A tyrosine in a loop marked one end of our site, with binder side chains gathered around it. It belonged to the target, a DUF2487 domain-containing protein from Bacillaceae, with this sequence: MKWTSGDVATYEKERDYIDTALIPLLPVSIRQGARRLASGGELVGLVAAEAERQLRGRVFLLPAFVYFADEPRASLAERLADWTSRLEQEGMKHVFYVTCDRAWQEEAAKADRVWLVPAVPLESMDESYKHELVHGQAAELIRFFVNRWTKD

The starting design was a helical minibinder of 69 residues: MSAEEAEREFRRKLMELRNDIKSLMILVEHYARKGKLDSPFFKREARIKLREIRRLYRELMRAERRRRQ

Folding the sequences together gives this model.
Amino acid sequence: MKWTSGDVATYEKERDYIDTALIPLLPVSIRQGARRLASGGELVGLVAAEAERQLRGRVFLLPAFVYFADEPRASLAERLADWTSRLEQEGMKHVFYVTCDRAWQEEAAKADRVWLVPAVPLESMDESYKHELVHGQAAELIRFFVNRWTKD
Amino acid sequence: MSAEEAEREFRRKLMELRNDIKSLMILVEHYARKGKLDSPFFKREARIKLREIRRLYRELMRAERRRRQ
Repeated sequence: MKWTSGDVATYEKERDYIDTALIPLLPVSIRQGARRLASGGELVGLVAAEAERQLRGRVFLLPAFVYFADEPRASLAERLADWTSRLEQEGMKHVFYVTCDRAWQEEAAKADRVWLVPAVPLESMDESYKHELVHGQAAELIRFFVNRWTKD
Repeated sequence: MSAEEAEREFRRKLMELRNDIKSLMILVEHYARKGKLDSPFFKREARIKLREIRRLYRELMRAERRRRQ
């Protein structure tokens, strides 16, 4: 399910089965590093969309959590914890985040809620290689979900 | 199409088919645990995925024929 009015209407009827929220973590900067951040954000968007397509009926892909790349990490971690808590209160059994931003390395290492996708430059890839990369990374993300689902 | 390109295309289609079969089974098991395999919503979603899997199988068979030429 995606964040559209039609899919939200479906979610409201199927809450018991659509029990997993997926949220991209997207850093923004318009400085010289902007192309790398945009490329990573694009890859995360493609990977998350493919995972949702495969698991339509269980996974709800929400709008991205967007932040400036230079925001303090402790502050971002607090905001993320608040998002997780609110989504769980609203009925999500599982809340997961996906990102290319290596600033989340410590959270990803906990193997709990955050999945780190290796960043690669998309703008120089042919479409065939990009397709293989996206599907491969989506399979890894889905394995992360399965591992977390089966620990319940 | 070169032999290398045909082999890569075949491997891509095989991966896509495998992933969609695995994800369908994940969803089937999830709805079975909740006793809701026969829900109208799940039956519709399962039909859509089965249609996609059939399309991927046909694409895989076309890629196989190209690979063997």

Every complex here was modelled, and every binding outcome was predicted rather than measured.

The binder's first helix ran from the target's His131 and Glu132, past a hydrophobic patch formed by Leu55, Val146 and Trp149, to that tyrosine, Tyr17. Its second helix faced the target's Arg53 and Arg56.

We began with H30Q, in the binder's first helix, which weakened predicted binding. His30 had hydrogen-bonded to the target's Arg58 and to the backbone of Tyr17. Glutamine still rested against Arg58 but made neither bond, so a flexible amide was apparently a poor substitute for the ring. The starting design was retained.

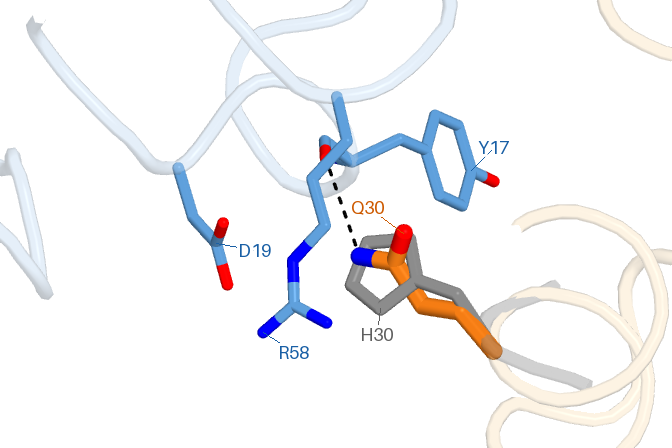
H30Q beside the target's Tyr17, Asp19 and Arg58, with the old side chain in gray, the new one in orange and target residues in blue. Only one of the repeated predictions is pictured each time, with dashes for its possible hydrogen bonds; the description keeps to bonds found in a majority of the models.

Binding after N19F was predicted to be weaker. The binder's Asn19, midway along the first helix, had only grazed the target, whereas phenylalanine pressed against the target's Gln54, Ala138, Ala139 and Ile142. Hydrogen bonds shifted elsewhere, and the binder's Arg12 lost its bond to the target's Ser128. Perhaps accommodating the ring cost more than its packing returned, and it was dropped.

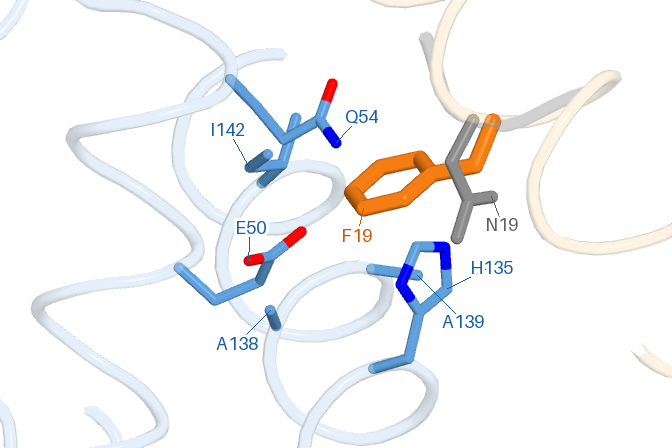
N19F with the target's Gln54, Ala138, Ala139 and Ile142.

Relative to the starting design, H30W seemed to favor complex formation in the model. Tryptophan kept the hydrogen bond to the target's Tyr17 backbone and, though it gave up the bond to Arg58, lay against Tyr17, Asp19 and Arg58 together. The likely advantage was that an indole offers both an NH donor and a broad, flat face. This became the best design so far.

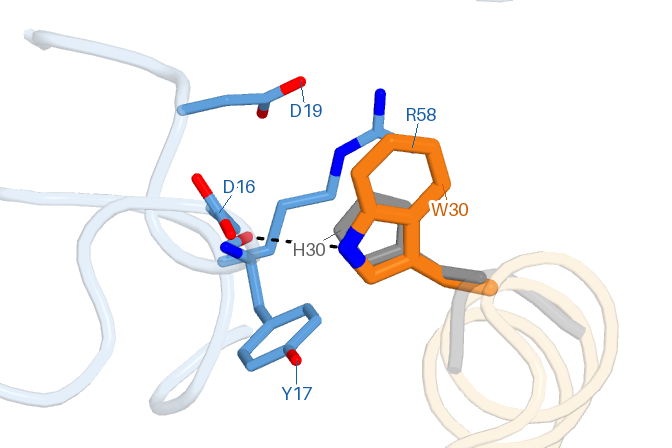
H30W among the target's Asp16, Tyr17, Asp19 and Arg58.

For E16K with D20W, both in the first helix, the computed verdict was beneficial. The binder's Asp20 had formed a salt bridge with the target's Arg53, but sat near the like charge of Glu50. Tryptophan hydrogen-bonded to that glutamate and lay along the target's Arg53 and Gln54. The binder's Lys16, like the glutamate before it, bonded to the target's His131. Trading repulsion for packing was a plausible explanation, although neither change was tried alone. Both were carried forward.

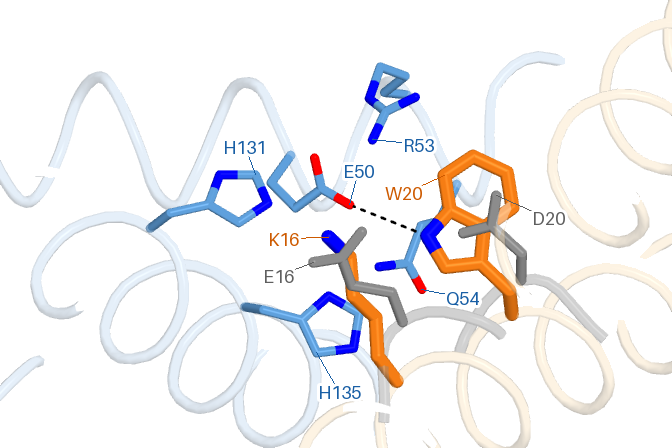
D20W and E16K with the target's Glu50, Arg53, Gln54, His131 and His135.

Next came R12F with N19Q, and predicted affinity improved. Early in the first helix, the binder's Arg12 had paired with the target's Glu132. Phenylalanine instead settled against His131, Glu132 and His135 of the target, while the binder's Arg8 took over the salt bridge and engaged the target's Tyr129. The binder's Gln19 reached the target's Ala139. The pair may have added packing without sacrificing charge pairing, and both changes were kept.

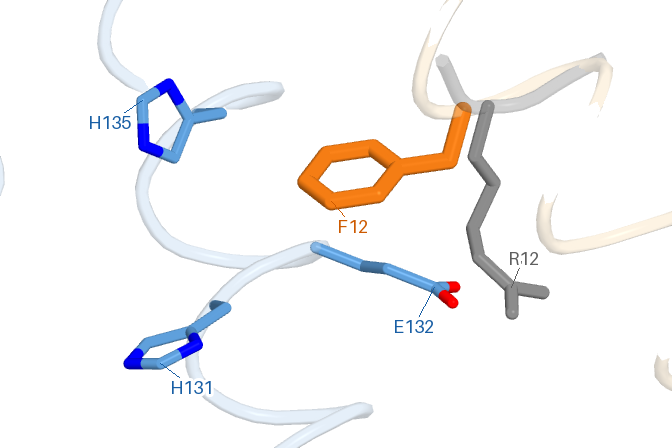
R12F facing the target's His131, Glu132 and His135.

F12M with Y31L was strongly unfavorable for modelled binding. The binder's Met12 touched the target's Glu132 but neither neighboring histidine. Near the helix's other end, Leu31 still met the target's Tyr17, but lost the packing and backbone hydrogen bond that tyrosine had made with the target's Gly57. Removing either ring could have been costly, and neither change was kept.

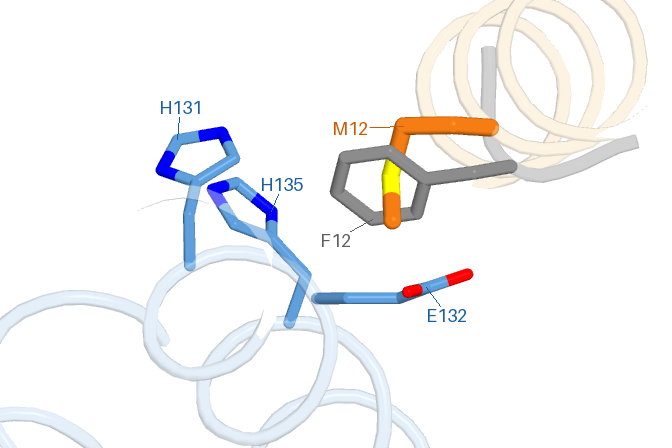
F12M beside the target's His131, Glu132 and His135.

Putting Q19M and I26E into the binder greatly weakened predicted binding. The binder's Ile26 had nestled against the target's Leu55, Val146 and Trp149, and its Gln19 against the target's Ala139. This design could not be placed reliably, so there were no new contacts to read. Burying a carboxylate in a hydrophobic patch was the likelier problem, though methionine could have contributed. Both changes were discarded.

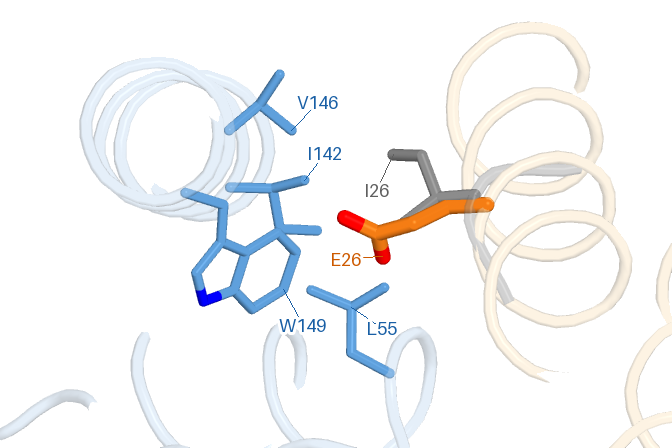
I26E, laid onto the earlier design's pose, with the target's Leu55, Ile142, Val146 and Trp149.

After E45R and K49A, in the second helix, computed binding was weaker. The binder's Glu45 had formed a salt bridge with the target's Arg56, and its Lys49 had bonded to the backbone of that same residue. Now one arginine faced another, and alanine made no lasting contact. Repulsion and the missing bond may both have mattered, and the earlier residues stayed.

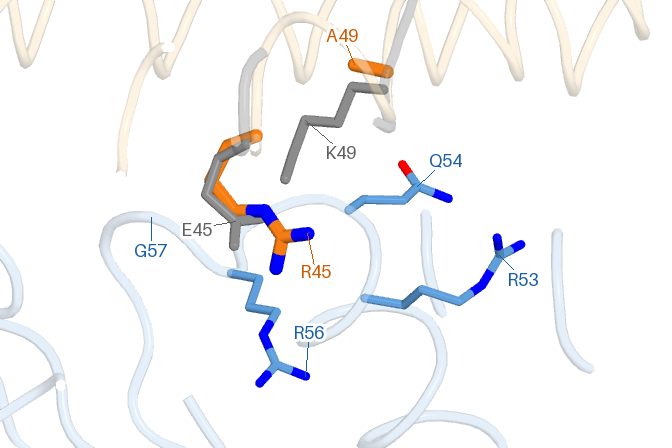
E45R and K49A opposite the target's Arg53, Gln54, Arg56 and Gly57.

Compared with the best design so far, K16I seemed to leave predicted complex formation about the same. Isoleucine leaned on the target's His135 just as lysine had, suggesting that this contact needed some hydrocarbon surface more than a positive charge. The binder kept Lys16.

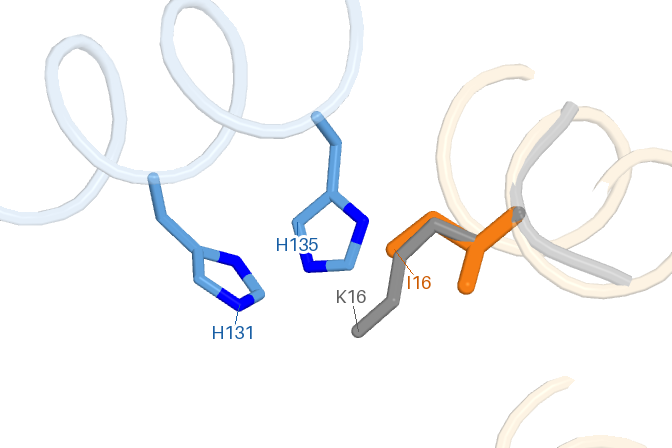
K16I next to the target's His131 and His135.

The design with F12L and E52D was predicted to be detrimental to binding. The binder's Leu12 retained contact with the target's His131 and Glu132 but missed His135. In the second helix, Asp52 lost the salt bridge that glutamate had made with the target's Arg53. Each replacement conserved the general chemistry but seemed to lack the reach, and the pair was set aside.

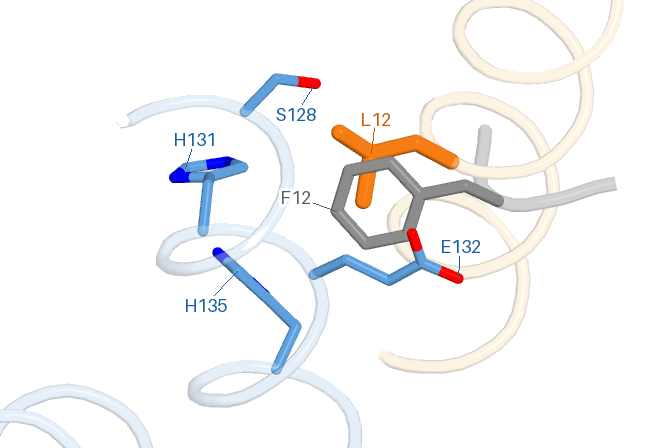
F12L with the target's Ser128, His131, Glu132 and His135.

Then came W30H with K36M, and modelled affinity worsened. Histidine preserved the hydrogen bond to the target's Tyr17 backbone, but no longer covered Tyr17 and Asp19. In the binder's loop, Met36 touched the target's Tyr17 much as lysine had. The contacts pointed toward the smaller ring, in line with the earlier comparison of histidine and tryptophan alone. Neither change went forward.

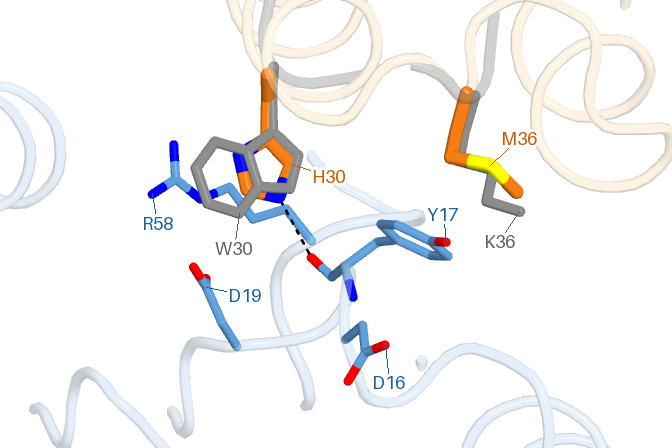
W30H and K36M around the target's Asp16, Tyr17, Asp19 and Arg58.

L27Y with K49R was highly unfavorable for predicted binding. Leu27, in the binder's first helix, had sat against the target's Leu55, whereas tyrosine merely brushed Arg56 and Gly57. The binder's Ile26 also parted from the target's Trp149, and its Trp20 lost the bond to the target's Glu50. The new Arg49 bonded to the target's backbone at Gln54 as well as Arg56, but this apparently could not offset the disturbed packing. The pair was rejected.

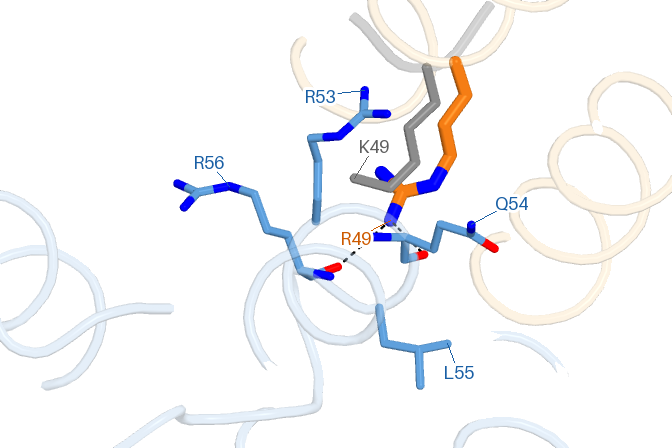
K49R alongside the target's Arg53, Gln54, Leu55 and Arg56.

On its own, Q19Y in the binder weakened computed binding. Tyrosine kept glutamine's contact with the target's Ala139 and extended to Ile142 and Arg143, but the binder's Ile26 came away from the target's Val146. As with phenylalanine here, a ring may have gained local contact at the expense of the fit elsewhere. Glutamine remained.

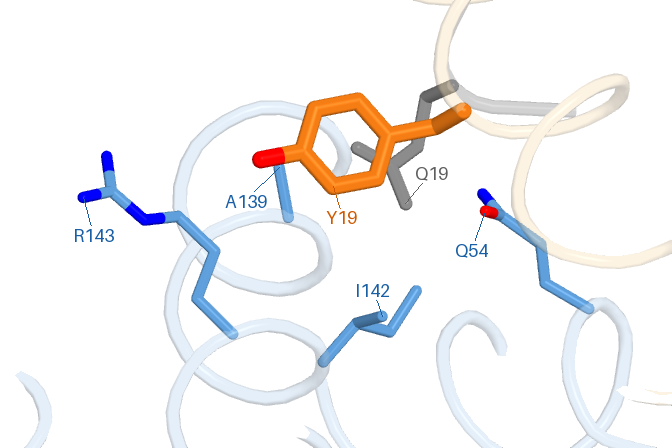
Q19Y near the target's Gln54, Ala139, Ile142 and Arg143.

Binding after K34M was expected to be much the same. At the end of the first helix, either side chain rested on the target's Tyr17, so the charge seemed dispensable. A distant hydrogen bond from the binder's Arg8 to the target's Tyr129 disappeared without evident cost. Lysine stayed in place.

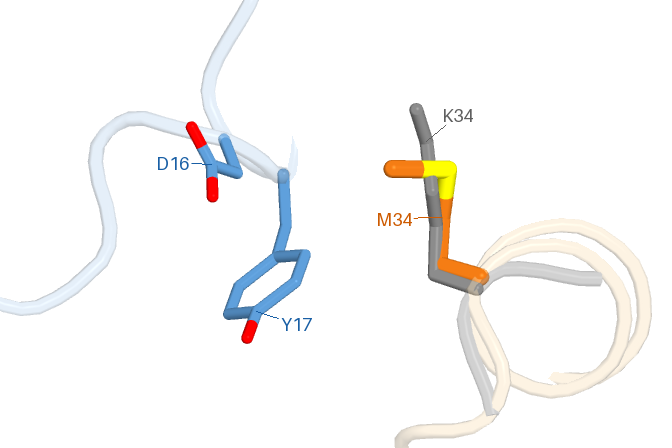
K34M beside the target's Asp16 and Tyr17.

Against the best design so far, L27I with W30H appeared to disfavor the modelled complex. The binder's Ile27 still met the target's Leu55. Its His30 retained contact with the target's Tyr17 and Arg58 but missed Asp19, and its Trp20 no longer bonded to the target's Glu50. The smaller ring was again a reasonable suspect, while isoleucine's share could not be separated. Both changes were dropped.

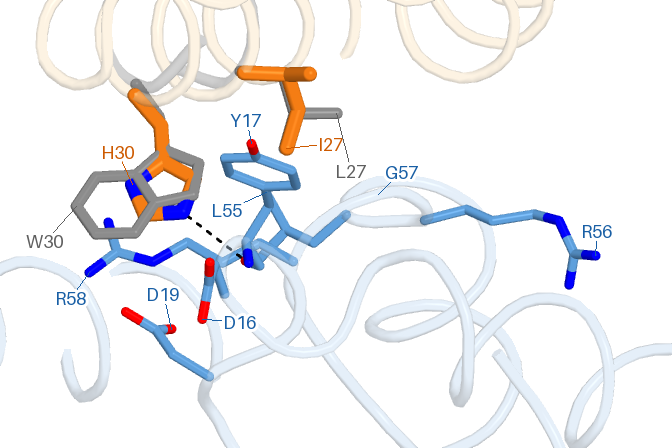
W30H and L27I with the target's Tyr17, Asp19, Leu55 and Arg58.

For W30E, the predicted verdict was severely detrimental, and the model found no dependable arrangement of the two proteins. Glutamate had neither the broad face nor the NH donor that tryptophan had presented to the target's Tyr17. It would also have brought negative charge near the target's Asp19, although without a reliable structure that explanation remained an inference. Tryptophan was retained.

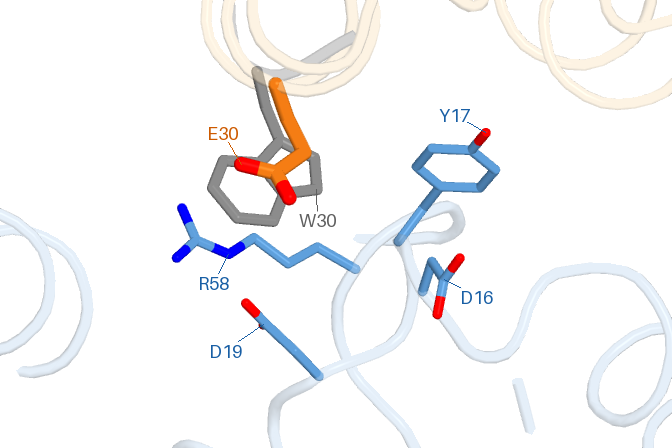
W30E with the target's Asp16, Tyr17, Asp19 and Arg58.

With F12S and L27A, computed affinity fell sharply. The binder's Ser12 hydrogen-bonded to the target's Glu132 but gave up the ring's packing, and its Ala27 no longer reached the target's Leu55. The binder's Arg8 also let go of the target's Tyr129 and Glu132. New polar contacts, including a salt bridge from the binder's Lys16 to that glutamate, apparently could not replace the lost hydrophobic surface. Neither change was adopted.

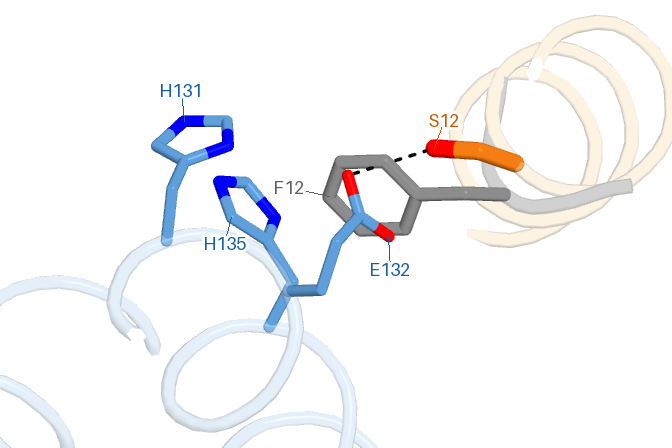
F12S facing the target's His131, Glu132 and His135.

The best design overall therefore carried R12F, E16K, N19Q, D20W and H30W. It was predicted to bind far better than the start, with a confidently modelled interface, and its sequence was: MSAEEAEREFRFKLMKLRQWIKSLMILVEWYARKGKLDSPFFKREARIKLREIRRLYRELMRAERRRRQ

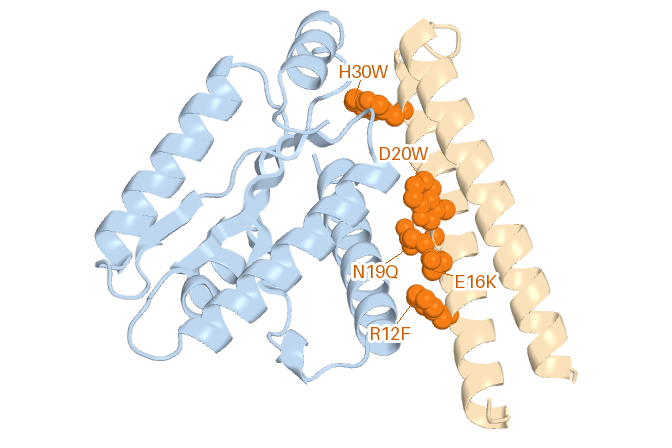
The whole final complex, with the target in pale blue, the binder in pale orange and side chains that differ from the start as orange spheres.

So what did this target want? The predictions favored aromatic side chains spaced along the binder's first helix. The clearest case was Trp30, covering the target's Tyr17, Asp19 and Arg58 while bonding to the backbone. Support for the others came from paired changes: Phe12 against the target's His131 and His135, Trp20 by the target's Glu50 and Arg53, and Tyr31 on the target's Gly57.

Among those rings, the favored designs kept the aliphatic Ile26 and Leu27 on the hydrophobic patch around the target's Leu55. On the second helix, they kept Glu45 and Glu52 opposite the target's Arg56 and Arg53, with Lys49 bonding to the target's backbone. Binder positions 16 and 34 tolerated a hydrophobic replacement.

The predictions argued against an aromatic ring at binder position 19, and against a smaller or acidic residue at 30. With less certainty about the individual changes, they also disfavored a negative charge at 26, alanine or tyrosine at 27, smaller side chains at 12, 31 or 52, and a positive charge at 45. Added bulk appeared to help only where it suited the target's surface and left the central packing intact.